# Editing a nanobody against ADP-ribose pyrophosphatase

The target is ADP-ribose pyrophosphatase from Bacillaceae.

Target sequence: MKRYKVAVAVMVINAEDEFLLVKSRRGWEFPGGFIEDEEAIKDAAIREVKEESGINIELMKFLGLEQDIERTTCVFLFKGRPVSGKLTSSYETEDVGYYPLDEVMNMISIEHFKERIFRCLNDEEIPSIITR

Starting nanobody, numbered sequentially rather than by an antibody scheme: QVQLVESGGGLVQAGGSLRLSCAASGYSLGRLIFGWFRQAPGKEREGVAAMAWDLDGTLYADSVKGRFTISRDKGKNTVYLQMDSLKPEDTATYYCAAIRAKGYGRLIYHWGQGTQVTVSS

Folding the sequences together gives this model.
């Protein structure tokens, strides 16, 4: 019997309306990852952004969750803002940077990651539950 | 300010096609994101498709992928939604929106008045 894995992802947006993206082997994506044992979900969100990008953040809003039935995974999606730190790639990320929304729409190639942008573009759907 | 006028809605049989237009006027359209949204009675408004005005990036809801195509004509300041293989579930009021960001992801929406699409079986 499989247990659901829990992950987080954070749409980090600065004062200039640029999104923090990290580049992994899958391409450009929002920072995130799986929670660790005995770790609170919000703490994981902050930790993953710091580990992948060097940026300390404040979580601003819960945007919803994505359930992947086949992979037995739930991803908790948050909106955050940078408060300190310096953009730094890690051994897990090939590159990091801030990009305006119109560029982000062209940079993210994985389709269900692109759909996260709709939550940013439609305030009436937040928080949302997406099952796929 | 940007002003948006939708057209092209109507009644169509299932399996048919419609092309929606969204004529934009006002300030420079650069850096804006244009989106099509829809709302059926008793449901929340949902995103359908979006594109950047200046770039080729596009975004589609899963429910319309492969059937709907967003595009624009910069010469006519118009955004389009080509809707093919229409289903009764696509019945809704369709809205065009121009979206501009105002810091920390705060969004300013300019909405059109909407155009009705009704798909009969």
């Amino acid at each position: 019997m499989k247990r659901y894995k829990v992950a987080v992802a954070v749409m980090v947006i600065n004062a200039e309306d640029e999104f923090l993206l990290v580049k992994s082997r899958r391409g450009w994506e929002f920072p995130g990852g799986f929670i660790e044992d005995e770790e609170a979900i919000k703490d994981a969100a902050i930790r993953e952004v710091k580990e992948e990008s060097g940026i300390n953040i404040e979580l601003m809003k819960f945007l919803g969750l994505e359930q992947d039935i086949e992979r037995t995974t739930c991803v908790f999606l948050f909106k955050g803002r940078p408060v300190s730190g310096k953009l730094t790639s890690s051994y897990e990320t090939e590159d990091v940077g801030y990009y305006p929304l119109d560029e982000v729409m062209n940079m993210i190639s994985i389709e269900h990651f692109k759909e996260r942008i709709f939550r940013c573009l439609n305030d009436e759907e937040i928080p949302s539950i997406i099952t796929r | 300010q940007v002003q948006l006028v939708e057209s092209g809605g109507g009644l169509v049989q299932a399996g048919g096609s419609l092309r929606l237009s969204c004529a934009a006027s006002g300030y420079s359209l650069g850096r804006l994101i244009f989106g099509w949204f829809r709302q059926a009675p008793g449901k929340e408004r949902e995103g359908v498709a979006a594109m950047a005005w200046d770039l080729d990036g596009t975004l589609y809801a899963d429910s319309v992928k492969g059937r709907f195509t967003i595009s624009r004509d910069k010469g006519k300041n118009t955004v389009y939604l080509q809707m093919d293989s229409l289903k009764p579930e696509d019945t809704a009021t369709y809205y065009c929106a121009a979206i501009r960001a105002k810091g920390y992801g705060r969004l300013i929406y300019h909405w059109g008045q909407g155009t009705q699409v009704t798909v009969s079986s």

All structures and binding outcomes here are computed predictions, not laboratory measurements.

## Step 1: Y109S

Problem: Is the Y109S variant a predicted improvement over the starting design?

Solution: Yes, an improvement. In the binder's CDR3 loop, Y109 hydrogen-bonds to the backbone of target L121, while serine finds no lasting partner. Elsewhere, binder F37 gains contact with target F118, and binder L107 with target D17, so the smaller residue may let its neighbours settle better. Y109S becomes the running best.

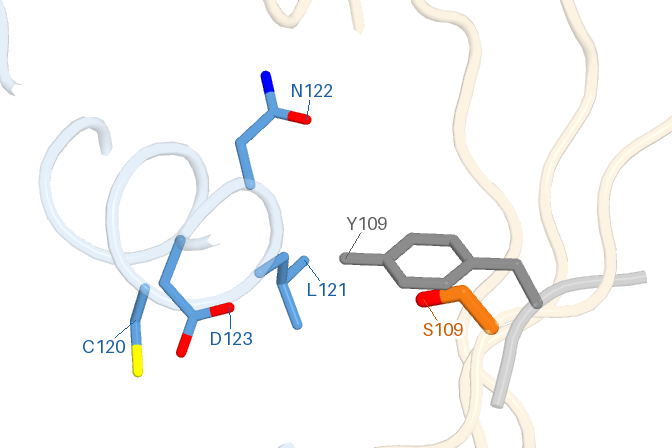
Y109S, with the old side chain in gray, the new one in orange, and target C120, L121, N122 and D123 in blue. Only one of the repeated predictions is pictured each time, with dashes for its possible hydrogen bonds; a bond that most other predictions lack is treated as absent in the text.

## Step 2: L107S

Problem: What is the modelled effect of L107S on binding?

Solution: Unfavourable: predicted binding suffers. The CDR3 leucine rests against target D17 and L121, and serine keeps neither contact. A short polar side chain probably cannot replace the nonpolar cover over L121.

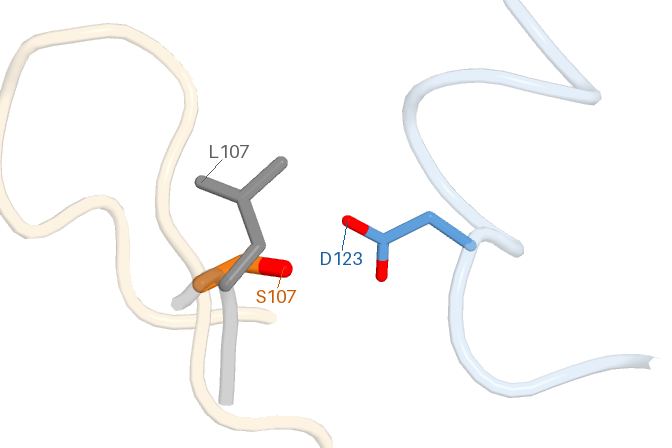
L107S near target D123, with the old binder overlaid on the new pose.

## Step 3: A101V and K102R

Problem: Compared with the running best, does A101V with K102R improve predicted binding?

Solution: No, it declines. In CDR3, valine keeps alanine's contact with target D17 and also reaches target L101. However, R102 lacks the backbone hydrogen bond that K102 makes to D17, and binder L107 loses D17 too. That looser hold may be the cost, though neither edit can be blamed alone.

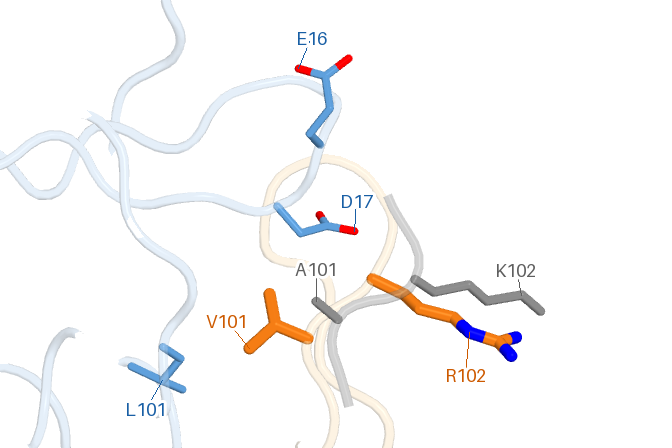
A101V and K102R beside target E16, D17 and L101.

## Step 4: L55R

Problem: Does L55R give better predicted affinity than the running best has?

Solution: No, about equal. In CDR2, L55 lies against target D102 and E103. Arginine forms a salt bridge with D102, but binder R31 loses its own bridge to that residue. One charge pair seems simply to replace another, and L55 stays.

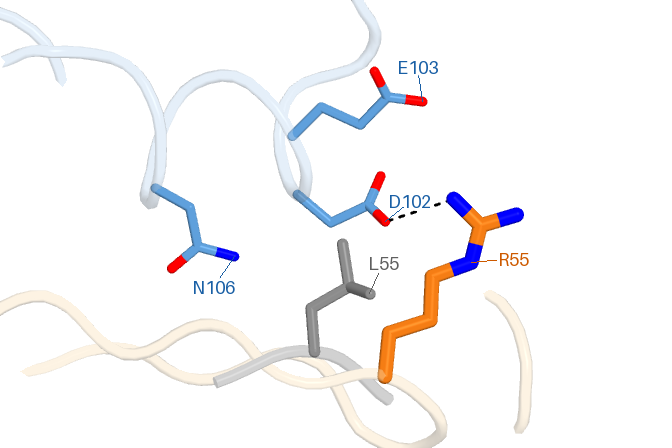
L55R with target D102, E103 and N106.

## Step 5: G103L

Problem: What does G103L predict for target engagement?

Solution: Probably weaker engagement. The backbone of G103 in CDR3 hydrogen-bonds to target D17. Leucine makes no stable contact, and binder L107 also lets go of D17. The loop may need glycine's small size or flexibility here.

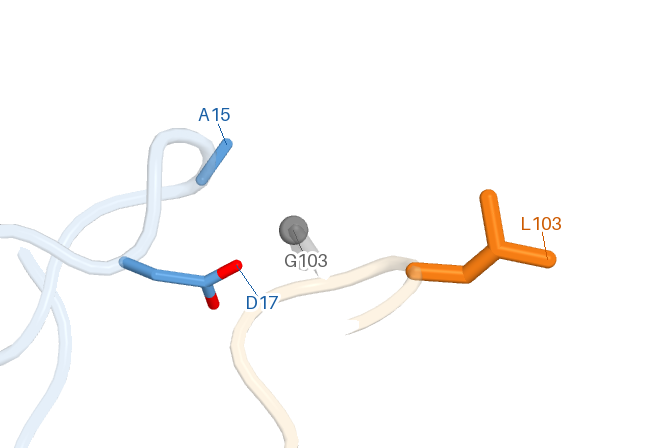
G103L beside target A15 and D17.

## Step 6: I33W

Problem: Suppose I33W is introduced. What is expected to happen to binding?

Solution: It would probably weaken sharply. I33, in CDR1, nestles against L101, D102 and M105 on a target helix. With tryptophan, the binder has no reliable placement, so new contacts cannot be read. The large ring plausibly does not fit.

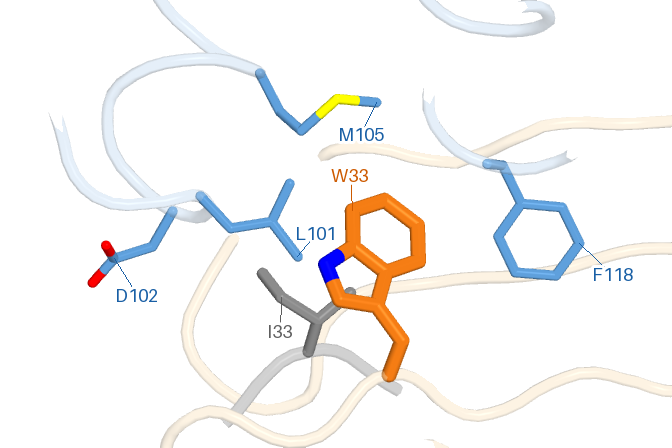
I33W with target L101, D102, M105 and F118.

## Step 7: G57Y and L59E

Problem: Is G57Y with L59E a predicted improvement over the running best?

Solution: No, it's a long step backward. In CDR2, Y57 lies against target M105 and N106, replacing glycine's backbone hydrogen bond to N106. Binder L59 contacts target K114, E115, I117 and F118, whereas glutamate only grazes K114, and the binder shifts. A charge probably suits this largely nonpolar patch poorly, but either edit could contribute.

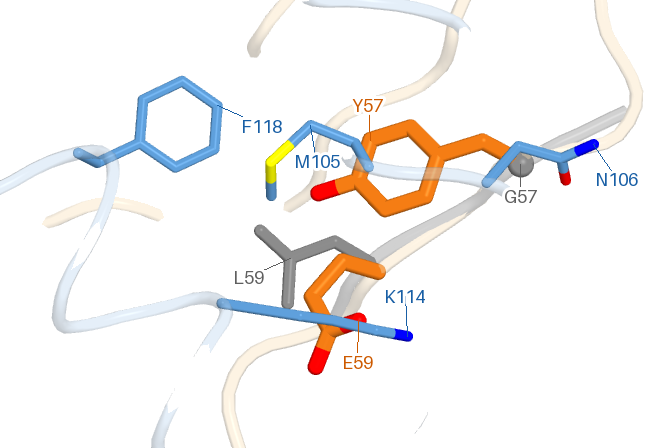
G57Y and L59E near target M105, N106, K114 and F118, with the old binder overlaid on the new pose.

## Step 8: R31E

Problem: How does R31E affect modelled binding?

Solution: Unfavourably: predicted binding suffers. R31, in CDR1, touches target P100 and forms a salt bridge with target D102. Glutamate holds neither, and binder A52 and L55 each lose a contact nearby. The target's acidic D102 and E103 likely repel the added negative charge.

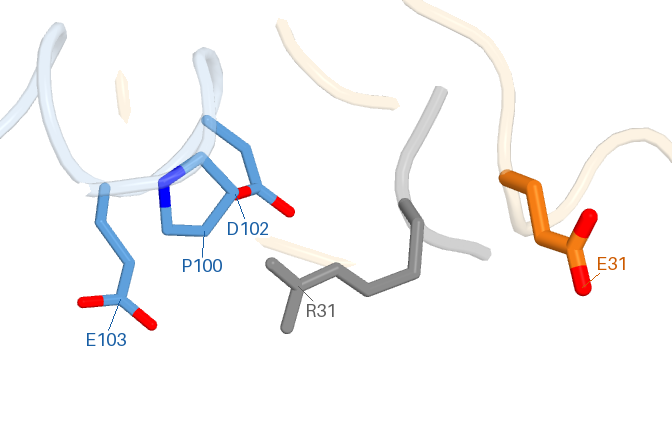
R31E with target P100, D102 and E103.

## Step 9: G57L

Problem: Against the running best, does the G57L version improve predicted binding?

Solution: No, it declines steeply. G57 hydrogen-bonds through its backbone to target N106, while the leucine variant yields no trustworthy arrangement of the complex. This CDR2 position may need glycine's compactness or backbone freedom, which would also fit step 7.

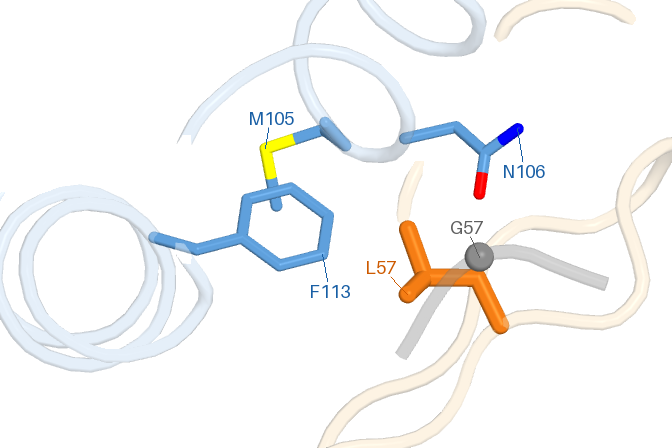
G57L near target M105, N106 and F113.

## Step 10: R31G and D56S

Problem: Do R31G and D56S give better predicted affinity than the running best has?

Solution: Yes, better predicted affinity. G31 gives up arginine's contacts with target P100 and D102. In CDR2, D56 only brushes target N106, whereas serine hydrogen-bonds to D102 and, through its backbone, to N106. A neutral hydroxyl plausibly suits this acidic surface better, although the edits' effects cannot be separated. Both join Y109S in the running best.

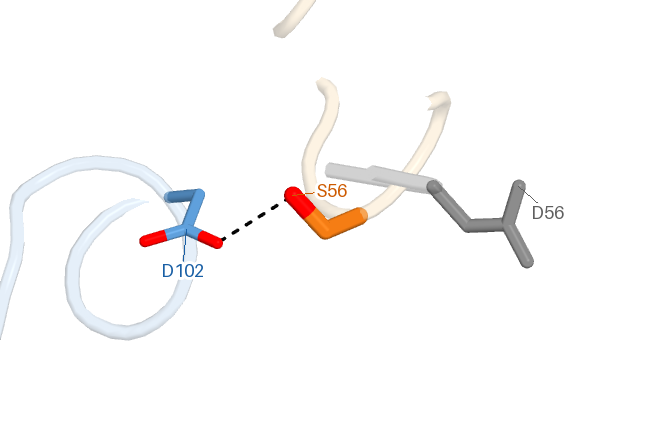
D56S beside target D102, with the old binder overlaid on the new pose.

## Step 11: G103D

Problem: What is the predicted consequence of G103D for target engagement?

Solution: Probably much weaker engagement. Aspartate keeps glycine's backbone hydrogen bond to target D17, but binder Y104 loses its backbone pairing with target N14. As with leucine, a side chain may distort the loop, and this one also brings negative charge close to D17.

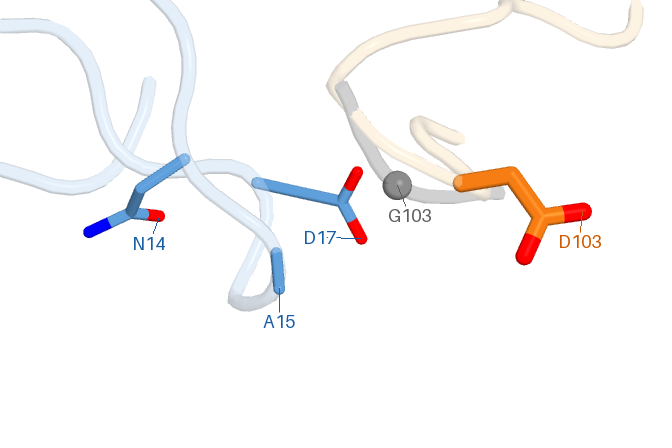
G103D with target N14, A15 and D17.

## Step 12: I33L

Problem: Suppose the binder carries I33L. What happens to predicted binding?

Solution: It would probably weaken greatly. Leucine keeps isoleucine's contacts with target L101 and M105 and adds target D102. Meanwhile, binder S56 loses its hydrogen bonds to target D102 and N106. The different branching may disturb CDR2, suggesting that shape matters here as well as size.

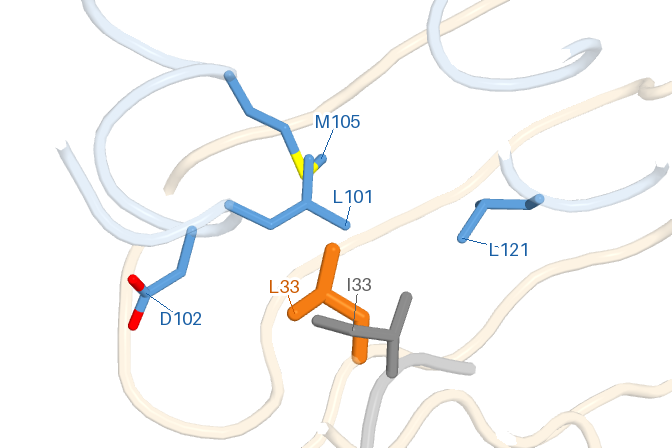
I33L among target L101, D102, M105 and L121.

## Step 13: L59I

Problem: Is the L59I variant a predicted improvement over the running best?

Solution: No, it's on par. Both side chains sit against target M105, K114, I117 and F118. Unlike binder position 33, this site appears to accept either shape of nonpolar residue. The running best keeps L59.

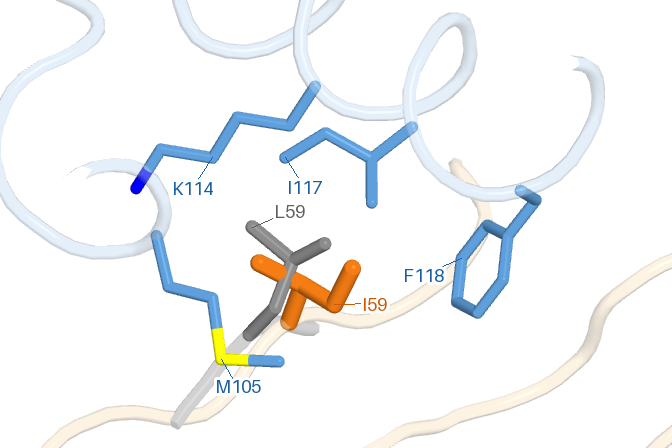
L59I with target M105, K114, I117 and F118.

## Step 14: L59N and L107G

Problem: What is the computed effect of L59N with L107G?

Solution: Very unfavourable: predicted binding suffers badly. N59 hydrogen-bonds to target K114 and the backbone of target M105, but loses leucine's contacts with target I117 and F118. G107 only skims target L121, where leucine rests, and the binder changes position. New polar bonds apparently cannot repay the combined loss of two nonpolar side chains.

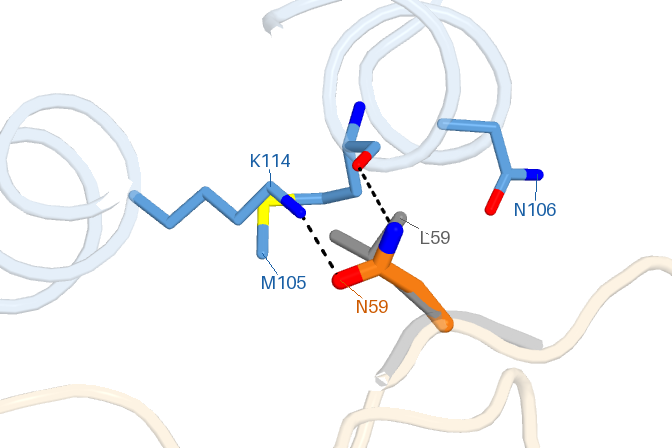
L59N near target M105, N106 and K114, with the old binder overlaid on the new pose.

## Step 15: T58F and G103W

Problem: Compared with the running best, does T58F with G103W improve predicted binding?

Solution: No, it declines sharply. In CDR2, T58 hardly reaches target M105 and N106, while F58 makes a backbone hydrogen bond to N106. W103 loses glycine's bond to target D17, and binder Y104 comes away from target N14 and A15. Disruption of CDR3 would fit the earlier edits at 103, though T58F may share the blame.

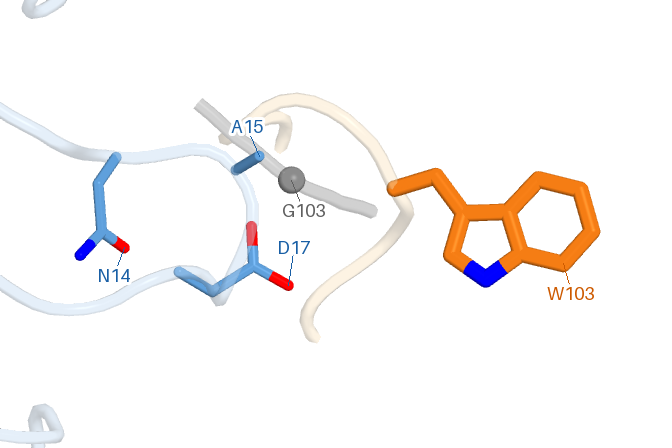
G103W beside target N14, A15 and D17.

## Step 16: R106F

Problem: Does R106F give better predicted affinity than the running best has?

Solution: Yes, better predicted affinity. In CDR3, R106 makes only glancing contact with target D17. Phenylalanine settles against target D17, F19, L101 and L121. The ring likely fills a mostly hydrophobic hollow that suits arginine poorly, outweighing contacts lost elsewhere. R106F is carried forward.

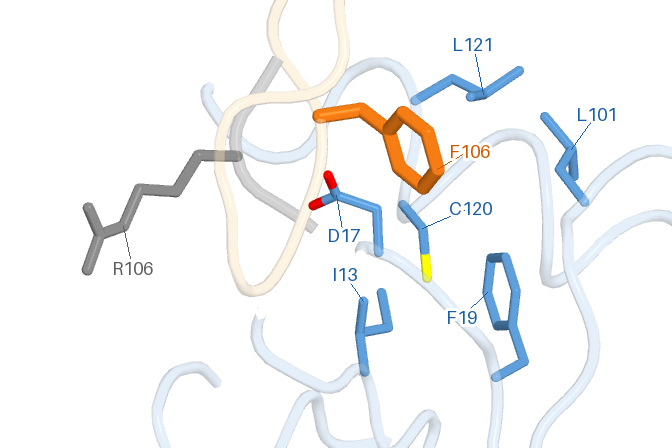
R106F among target I13, D17, F19, L101, C120 and L121.

## Step 17: G103F and Y104L

Problem: What do G103F and Y104L predict for target engagement?

Solution: Probably far weaker engagement. F103 keeps the backbone bond to target D17 and takes over Y104's contacts with target N14, A15 and R81. L104 merely grazes target K79, losing tyrosine's backbone hydrogen bonds to N14, D17 and K79. With both edits present, a ring on the same surface seems unable to replace that network.

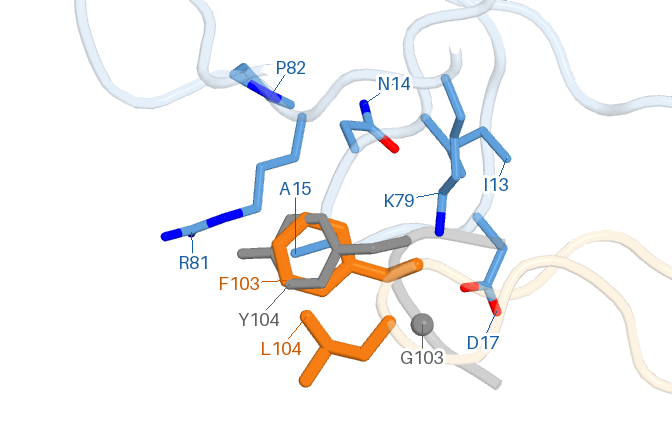
G103F and Y104L with target N14, A15, D17, K79 and R81.

## What this target wants

The best design overall carries R31G, D56S, R106F and Y109S. It is predicted to bind far better than the start, and its interface is modelled with confidence.

Final sequence: QVQLVESGGGLVQAGGSLRLSCAASGYSLGGLIFGWFRQAPGKEREGVAAMAWDLSGTLYADSVKGRFTISRDKGKNTVYLQMDSLKPEDTATYYCAAIRAKGYGFLISHWGQGTQVTVSS

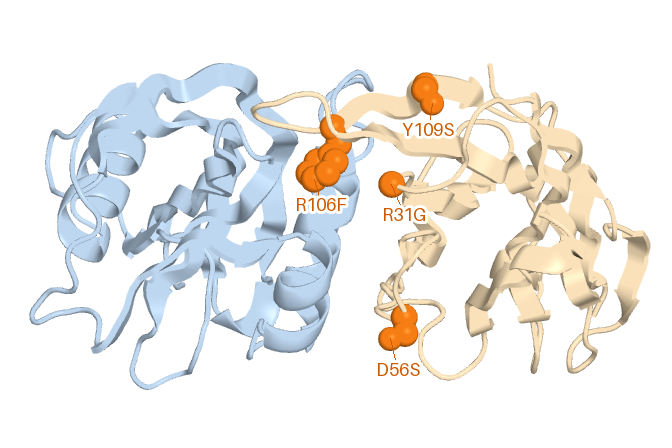
The final complex, with the target in pale blue, the binder in pale orange and the side chains that differ from the start as orange spheres.

The predictions favor well-fitted nonpolar side chains against the target's helices. Binder position 106 does well with phenylalanine against target F19, L101 and L121. Binder position 59 takes leucine or isoleucine against target M105, I117 and F118, while binder position 33 prefers isoleucine to either leucine or tryptophan. Designs that make binder position 59 polar or shrink L107 all fare worse.

Around target N14 and D17, the predictions favor an undisturbed CDR3 backbone, with binder G103, Y104 and G105 supplying hydrogen bonds. Every design that replaces binder G103, or G57 in CDR2, falls behind, so both are best left as glycine. At binder position 109, serine is preferred to tyrosine despite making no lasting contact.

Near target D102, the favored binder has small neutral residues at 31 and 56, tested only as a pair. Avoid adding negative charge there or beside target D17, and judge each new contact by what it displaces elsewhere.